# Mutating a nanobody against dynein axonemal light chain 4

The target is dynein axonemal light chain 4 from Sus scrofa: MGETEGKKDEADYKRLQTFPLVRHSDMPEEMRVETMELCVTACEKFSNNNESAAKMIKETMDKKFGSSWHVVIGEGFGFEITHEVKNLLYLYFGGTLAVCVWKCS

The starting nanobody, numbered sequentially: QVQLQESGGGLVQAGGSLRLSCTTSGFTSSIQVLSWFRQAPGEEREFVGAILVIIGRTDYADSVKGRFTISRDNAKNTFYLQMNSLKTEDTAVYYCAARSENPRVDPDNPYPLYWGQGTQVTVSS

This is the structural model for those sequences.
């Protein structure tokens, strides 16, 4: 019997809020796992430099899955993109940081 | 209709081991994060550890790191907390909690947090 309680059960909520969460993806399972691991690794390695993290992700994806990949990392903005089918991963990192990775030639 | 049920709690001697289970059911989307918390009498609930299910990464509180391990079964409906080298300060009610995607419920909170009812672990000296 699962239960969702009020604000007190969420007291340690901040730790859980920072875990990476996939927002949306149409990637096949193996690709999604690999891409998510790359995104998490890049964001951890370049925790104070989103441009460097995005560059690492893009370059790795281009080498592994062919060009052209595009990466957006940030918060507080909207975006709209078109992507090749089965080549999109959109996740949250650290609670609020959007990471979106897609292929479009 | 979402349910999490902990089991496997009990009495154990200090230095011993115990494995807790968290059985999950009723989720319409895959669980993305499975976590364990604990609460001793008179204390606030504290984070024990979690697994980021998609890539298998784990994170643990410093007080349990190296002694506790989170895993799951191949059917993916049960998660485990293996507790080794138990200490009297590990005595608590242990809860599992899960995040699963539900973007239609609240766009600002697309991953509601679901809790189990808890299982008592008592470590005697």

All structures and outcomes here come from prediction rather than measurement.

## I54L + N109R

Binder I54, in CDR2, rests on target V22 and M36; N109, in CDR3, has no stable contact. How does predicted affinity change with I54L + N109R?

Result: Predicted affinity rises, and this mutant becomes the parent sequence. L54 lies along a target helix at R32, V33 and M36. R109 stays free, so leucine's fit is the likelier cause, though neither mutation is tested alone.

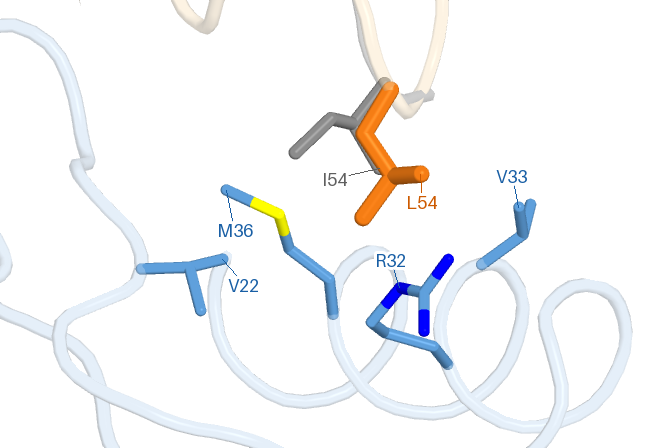
I54L, with the old side chain gray, the new one orange, and target V22, R32, V33 and M36 blue. The close-ups each come from a single predicted structure, whose polar contacts are dashed; the discussion ignores those that don't recur across predictions.

## I55Y + Y111F

In CDR2, I55 touches target V33, M36 and E37. In CDR3, Y111 meets target L21 and Y92 and hydrogen-bonds to the V22 backbone. Does I55Y + Y111F make a weaker binder?

Result: No, a stronger one is predicted, and both mutations are kept. The pose shifts: Y55 reaches target P20, while F111 gives up the hydrogen bond and covers target L21, V22, R23 and Y92. Broader packing may compensate.

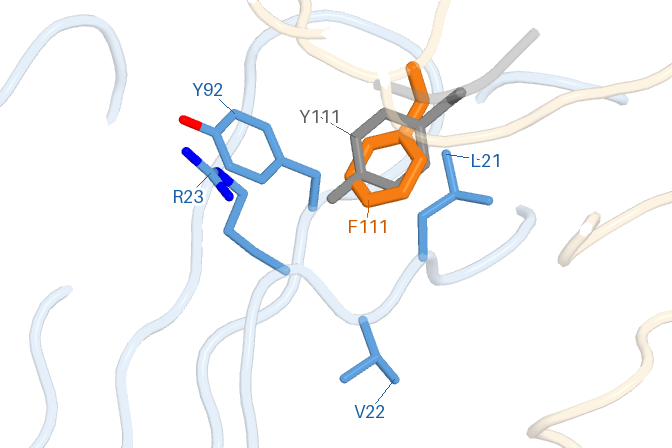
Y111F beside target L21, V22, R23 and Y92.

## V33I + Y55I

V33, in CDR1, touches target F19; binder Y55 meets target P20, M36 and E37. After V33I + Y55I, does the nanobody bind more or less avidly?

Result: Less avidly, the prediction suggests. I33 adds target L21 and I55 trades target P20 for V33. A shifted pose brings framework E43 and E46 near target E5 and D9, where like charges may repel.

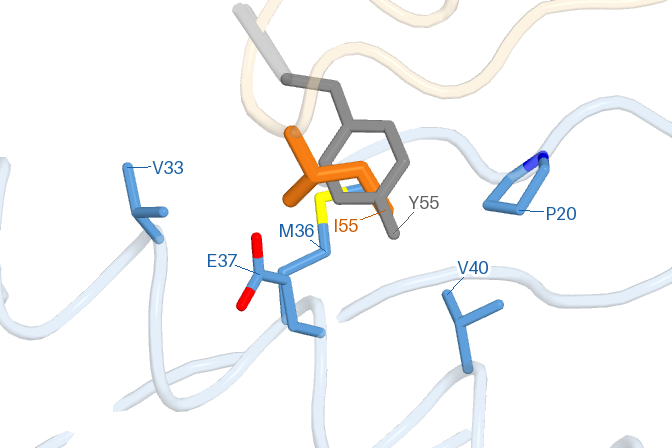
Y55I near target P20, V33, M36 and E37.

## V33I + R99L + E101D + V105D

Binder V33 contacts target F19. In CDR3, R99 and E101 form salt bridges with target E10 and R23, and V105 grazes target K7. What does V33I + R99L + E101D + V105D do to predicted affinity?

Result: It rises, giving a new parent sequence. Both bridges go, but in a shifted pose I33 and L99 share target L21, L99 meets target Y13, and framework R45 pairs with target D12. Hydrophobic burial plausibly helps, though no single mutation can be credited.

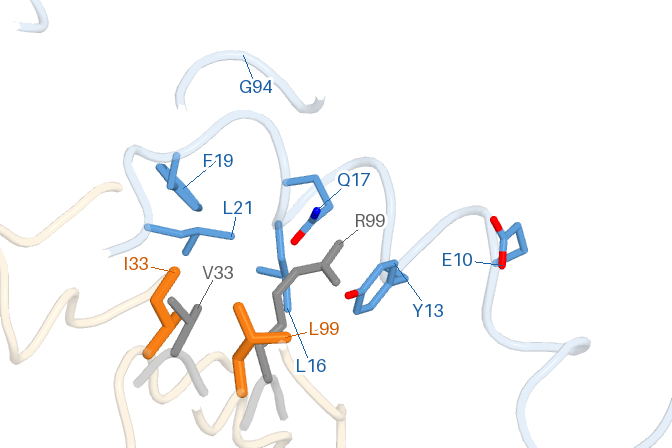
R99L and V33I among target E10, Y13, F19 and L21.

## Q32K + I33E

In CDR1, Q32 hydrogen-bonds to the target's V22 backbone, and I33 covers target F19 and L21. Does Q32K + I33E weaken binding?

Result: Yes, predicted binding is far weaker, and the nanobody cannot be placed reliably. Burying charges against this hydrophobic patch is probably costly.

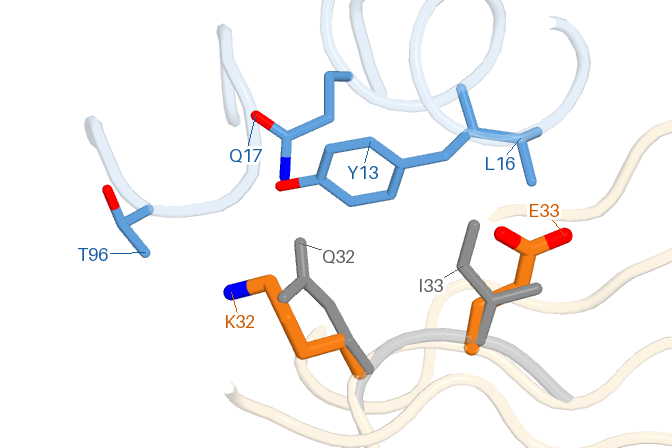
Q32K and I33E near target Y13, L16 and Q17, with the old binder overlaid on the new pose.

## Y55I + R109N

Binder Y55 touches target P20, M36 and E37, while R109 bridges to target D9 and E10. Is binding more or less avid after Y55I + R109N?

Result: Apparently neither; predicted binding looks unchanged, and the parent sequence stays. I55 meets target V33 and N109 hydrogen-bonds to target Y13. A new bridge from binder R45 to target D9 may offset those lost.

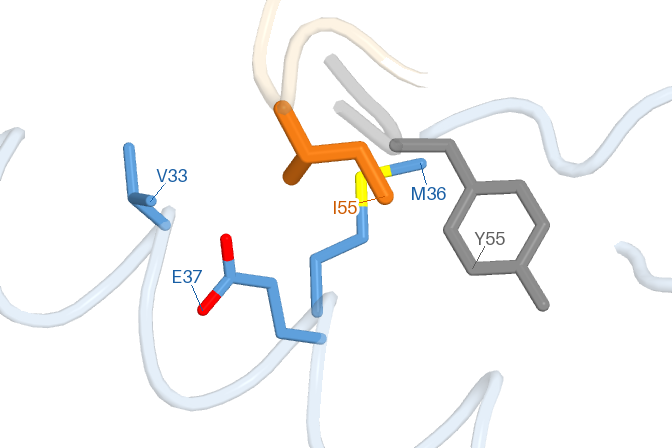
Y55I beside target V33, M36 and E37, with the old binder overlaid on the new pose.

## I33F + Y55M

Binder I33 sits against target F19 and L21, and Y55 against target P20, M36 and E37. How does predicted affinity respond to I33F + Y55M?

Result: It falls sharply. F33 keeps the same partners and M55 reaches target V40, but the pose moves, separating binder R45 from target D12 and binder F47 from target F19. A ring at 33 may be too bulky.

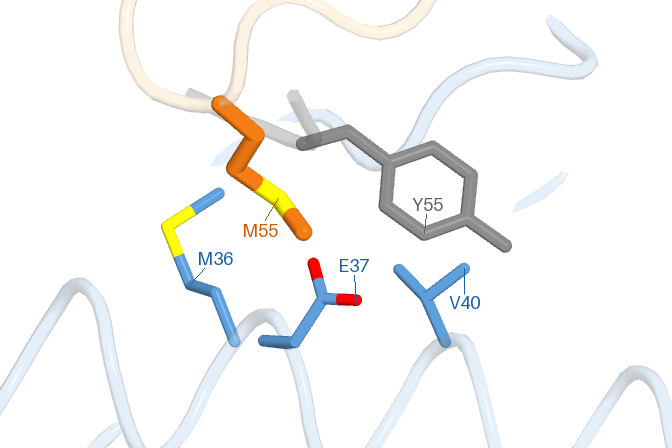
Y55M beside target M36, E37 and V40, with the old binder overlaid on the new pose.

## L54W + R109L

Binder L54 contacts target V22 and R32; R109 engages target D9, E10 and Y13. Does L54W + R109L make a weaker binder?

Result: No, predicted binding is about the same, and neither mutation is kept. W54 retains both partners, while L109 moves to target Y92. The salt bridges from 109 appear dispensable.

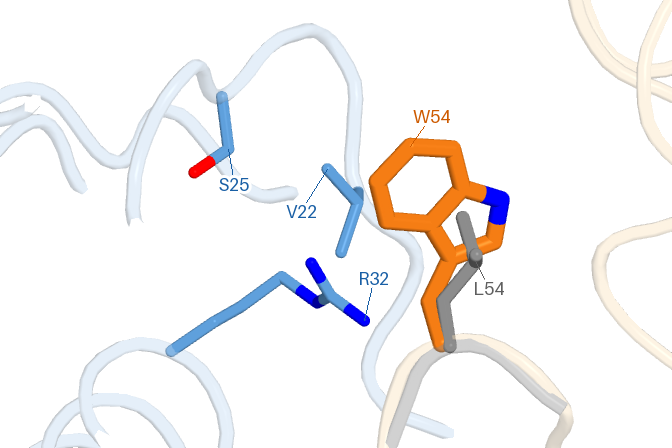
L54W near target V22, S25 and R32.

## Y55I + P112V

Binder Y55 still meets target P20, M36 and E37; P112, in CDR3, has no lasting contact. After Y55I + P112V, is binding more or less avid?

Result: More avid, by prediction, and this becomes the parent sequence. I55 regains target V33, V112 brushes target Y13, and binder R45 pairs with target D9. Earlier mutants carrying Y55I show no gain, so removing proline may help the loop settle.

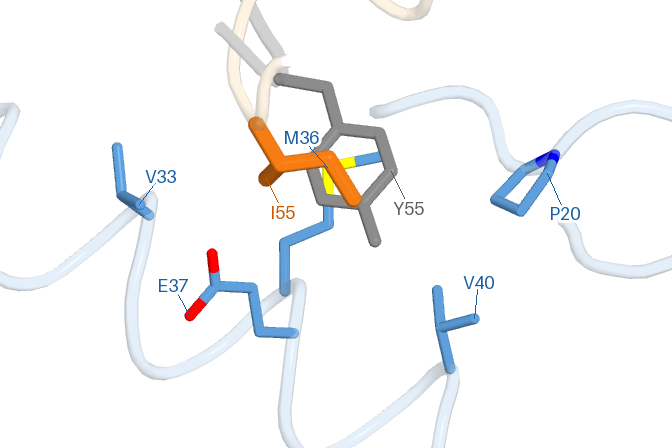
Y55I among target P20, V33, M36 and E37.

## L54H + D101Y

Binder L54 lies on target R32, V33 and M36, while D101 skims target V22. What change in predicted affinity follows L54H + D101Y?

Result: Predicted affinity falls steeply. Y101 hydrogen-bonds to the target's R23 backbone, but H54 only grazes the helix. Polar histidine may pack poorly, or tyrosine may disturb CDR3.

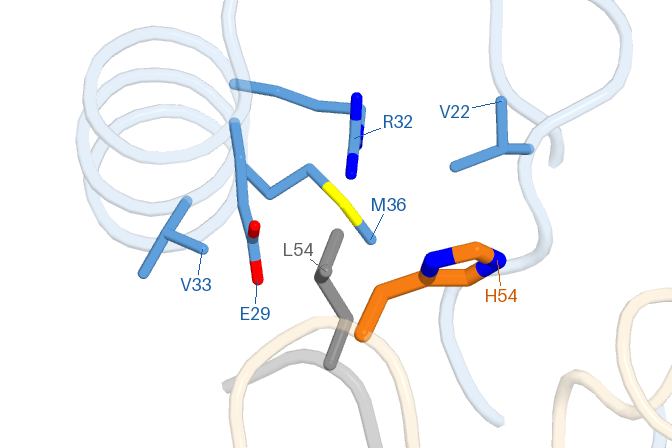
L54H near target V22, R32, V33 and M36.

## P103G + D105V + R109N + F111Y

In CDR3, P103 and D105 lack stable contacts, R109 pairs with target E10, and F111 covers target Y13, L21 and Y92. Does P103G + D105V + R109N + F111Y weaken binding?

Result: No, computed binding is essentially unchanged, so the parent sequence stands. N109 loses the bridge while Y111 hydrogen-bonds to the target's V22 backbone, perhaps an even trade.

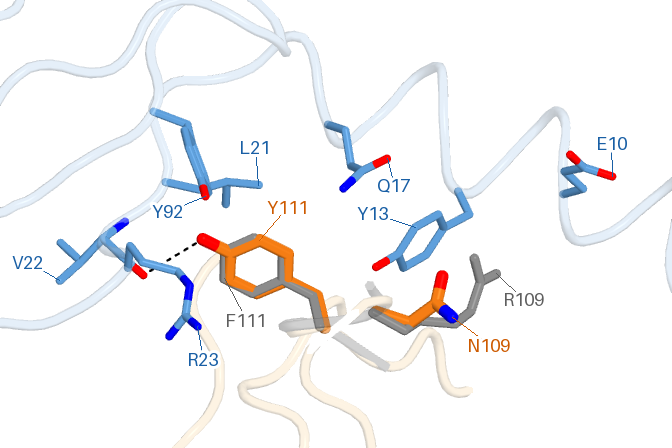
F111Y and R109N among target E10, Y13, L21 and V22.

## L54F + D101I

Binder L54 rests on target R32, V33 and M36; D101 hardly reaches target V22. Does the nanobody bind more or less avidly after L54F + D101I?

Result: Far less avidly, in the prediction. F54 trades target V33 for V22, I101 makes only glancing contact, and binder R57 loses its bridge to target E44. Since tryptophan is tolerated at 54 in an earlier mutant, bulk alone is an unlikely explanation; losing D101 may matter.

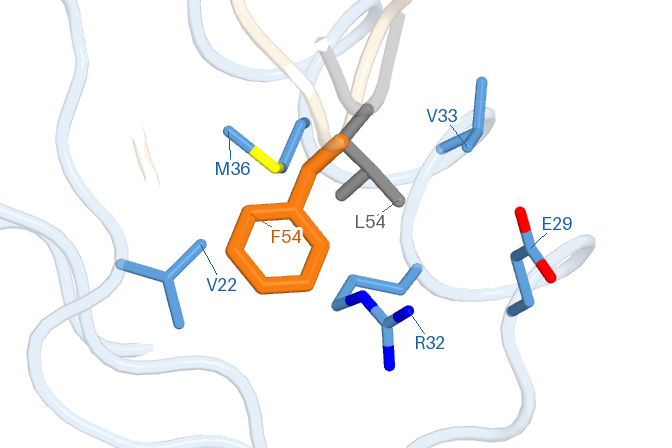
L54F beside target V22, R32, V33 and M36.

## R109N + F111Y

Binder R109 contacts target E10 and Y13, and F111 target Y13, L21 and Y92. What happens to predicted affinity with just R109N + F111Y?

Result: It holds steady, and the pair is set aside. N109 disengages, and Y111 again bonds to the target's V22 backbone. Either aromatic ring seems to suit 111.

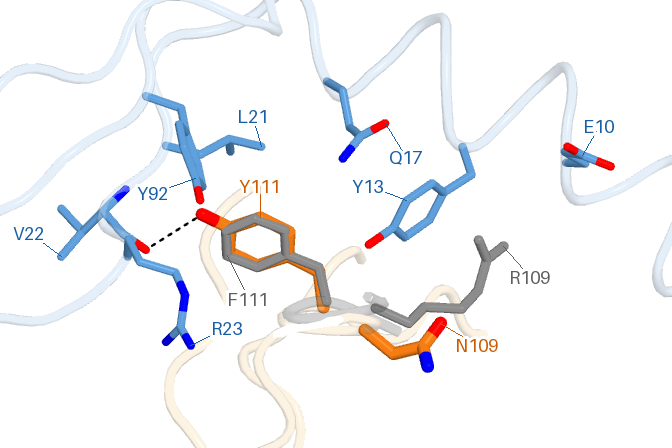
F111Y and R109N near target E10, Y13, V22 and Y92.

## D59S + R109Y

D59, in CDR2, leans on target F19, and binder R109 pairs with target E10. Does D59S + R109Y make a weaker binder?

Result: No, modelled binding is about level, leaving the parent sequence in place. S59 just brushes target F19 and Y109 finds no steady partner, suggesting that neither original contact is essential.

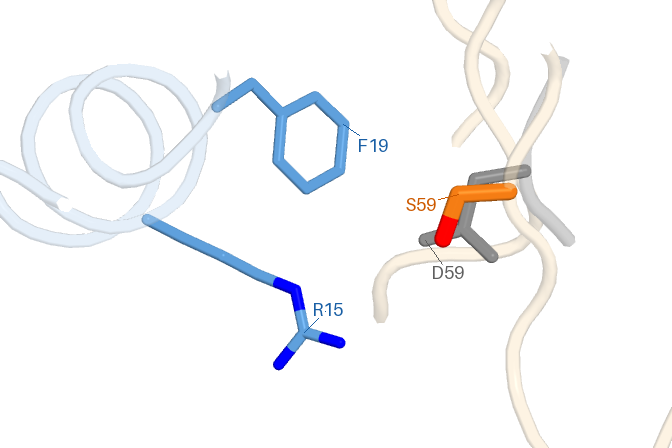
D59S beside target R15 and F19.

## L52V + S100A

L52, in CDR2, touches target F19 and P20; S100, in CDR3, has no stable contact. After L52V + S100A, is binding more or less avid?

Result: Slightly more avid, the prediction suggests, and both mutations carry forward. V52 keeps only target F19 and A100 remains unengaged. The contacts do not explain the small gain.

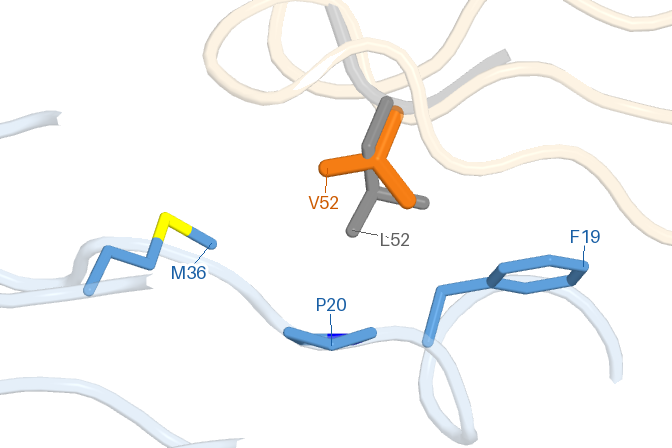
L52V near target F19, P20 and M36.

## I33F + S35W + R57I + L113M

In CDR1, I33 covers target F19 and L21, and S35 meets target L16. CDR2's R57 bridges to target E44, and CDR3's L113 touches target D12 and Y13. How does I33F + S35W + R57I + L113M change predicted affinity?

Result: It drops greatly. The pose shifts, F33 and W35 meet target Y13, the bridge disappears, and M113 moves to target G6, K7 and K8. The larger CDR1 residues may pry the surfaces out of register.

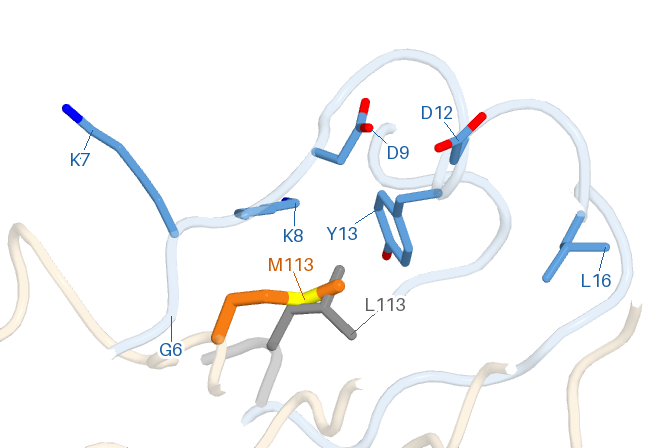
L113M among target G6, K7, K8, D12 and Y13.

## A50I + F111M

A50, in CDR2, touches target F19; binder F111 spans target Y13, L21 and Y92. Does A50I + F111M weaken binding?

Result: Yes, predicted binding is weaker. I50 contacts target F19, but binder F47 and V52 no longer do, and M111 misses target Y92. Crowding at 50 or the lost ring could each contribute.

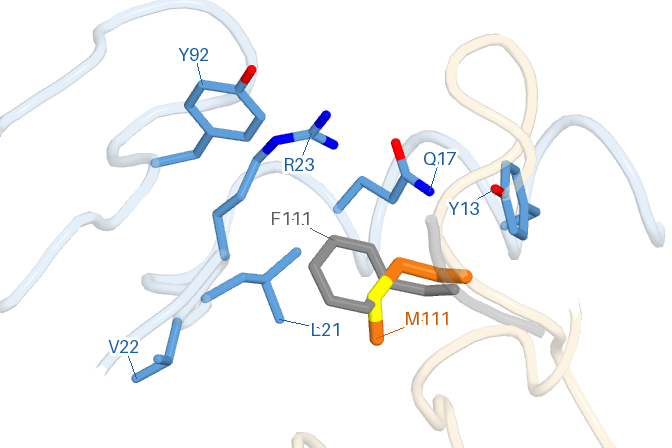
F111M beside target Y13, L21 and Y92.

## P110M + L113I

In CDR3, P110 rests on target R23, and L113 on target D12 and Y13. Is binding more or less avid after P110M + L113I?

Result: Apparently neither; predicted binding looks unchanged, and the parent sequence remains. Both positions keep their partners, and I113 gains target L16 as binder S35 loses it, so packing seems merely redistributed.

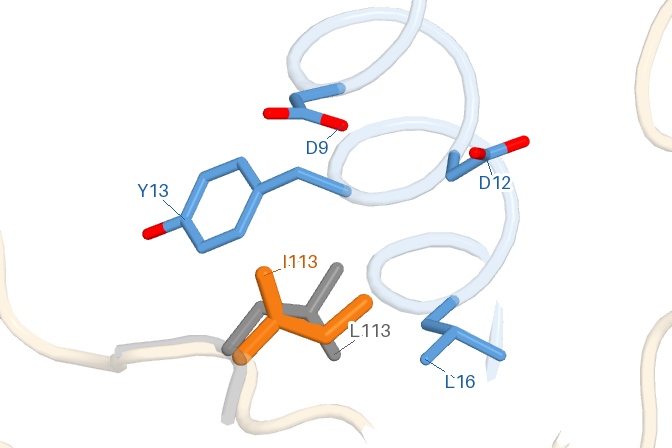
L113I near target D12, Y13 and L16.

## V52N + R109N

Binder V52 touches target F19, while R109 engages target E10 and Y13. What does V52N + R109N do to predicted affinity?

Result: It falls. N52 leaves target F19 to hydrogen-bond with the P20 backbone, N109 disengages, and binder L54 slips off target R32 and V33. R109N appears in several neutral mutants, making polarity at 52 the likelier cause.

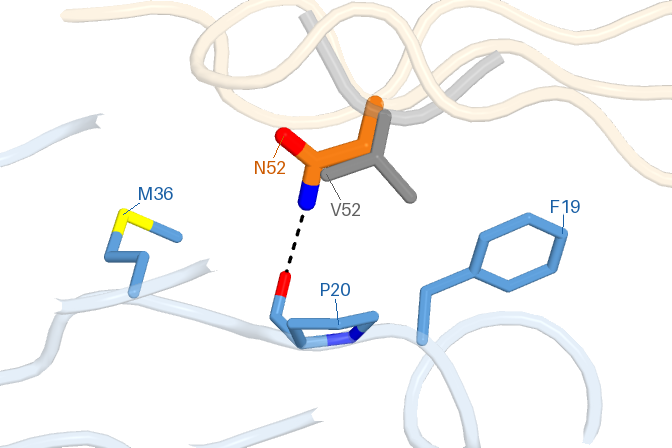
V52N beside target F19, P20 and M36.

## What this target wants from a binder

The best design is the parent sequence left by L52V + S100A, predicted to bind far better than the start, with a confidently modelled interface. It carries V33I + L52V + I54L + R99L + S100A + E101D + V105D + N109R + Y111F + P112V.

Its sequence: QVQLQESGGGLVQAGGSLRLSCTTSGFTSSIQILSWFRQAPGEEREFVGAIVVLIGRTDYADSVKGRFTISRDNAKNTFYLQMNSLKTEDTAVYYCAALADNPRDDPDRPFVLYWGQGTQVTVSS

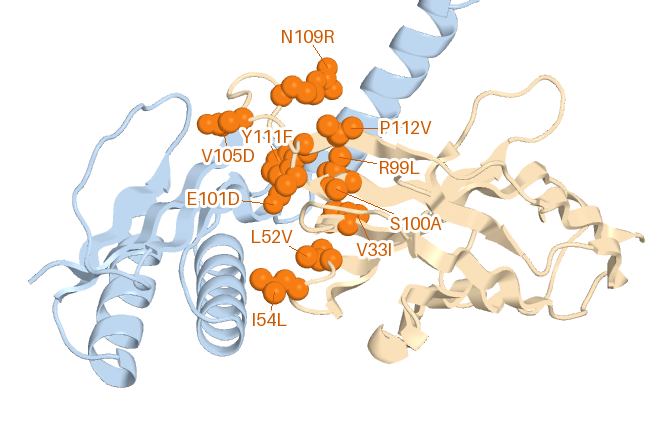
The final complex, with the target pale blue, the binder pale orange, and side chains that differ from the start as orange spheres.

The predictions favor closely fitting hydrophobic cover for target Y13, L16, F19 and L21. The binder supplies aliphatic side chains at 33, 52 and 99, small residues at 35 and 50, framework F37 and F47, and phenylalanine or tyrosine at 111. Binder L54 and I55 extend that cover to target V33 and M36.

Around this core, the favored design keeps binder Q32 bonded to the target's V22 backbone, R45 paired with target D9 and D12, and R57 with target E44. Binder position 109 is permissive despite its salt bridge.

The predictions disfavor charges at binder 32 and 33, extra bulk at 33, 35 or 50, asparagine at 52, methionine at 111, and replacing L54 and D101 together. Each warning comes from combined mutations, so the share belonging to any one position remains an inference.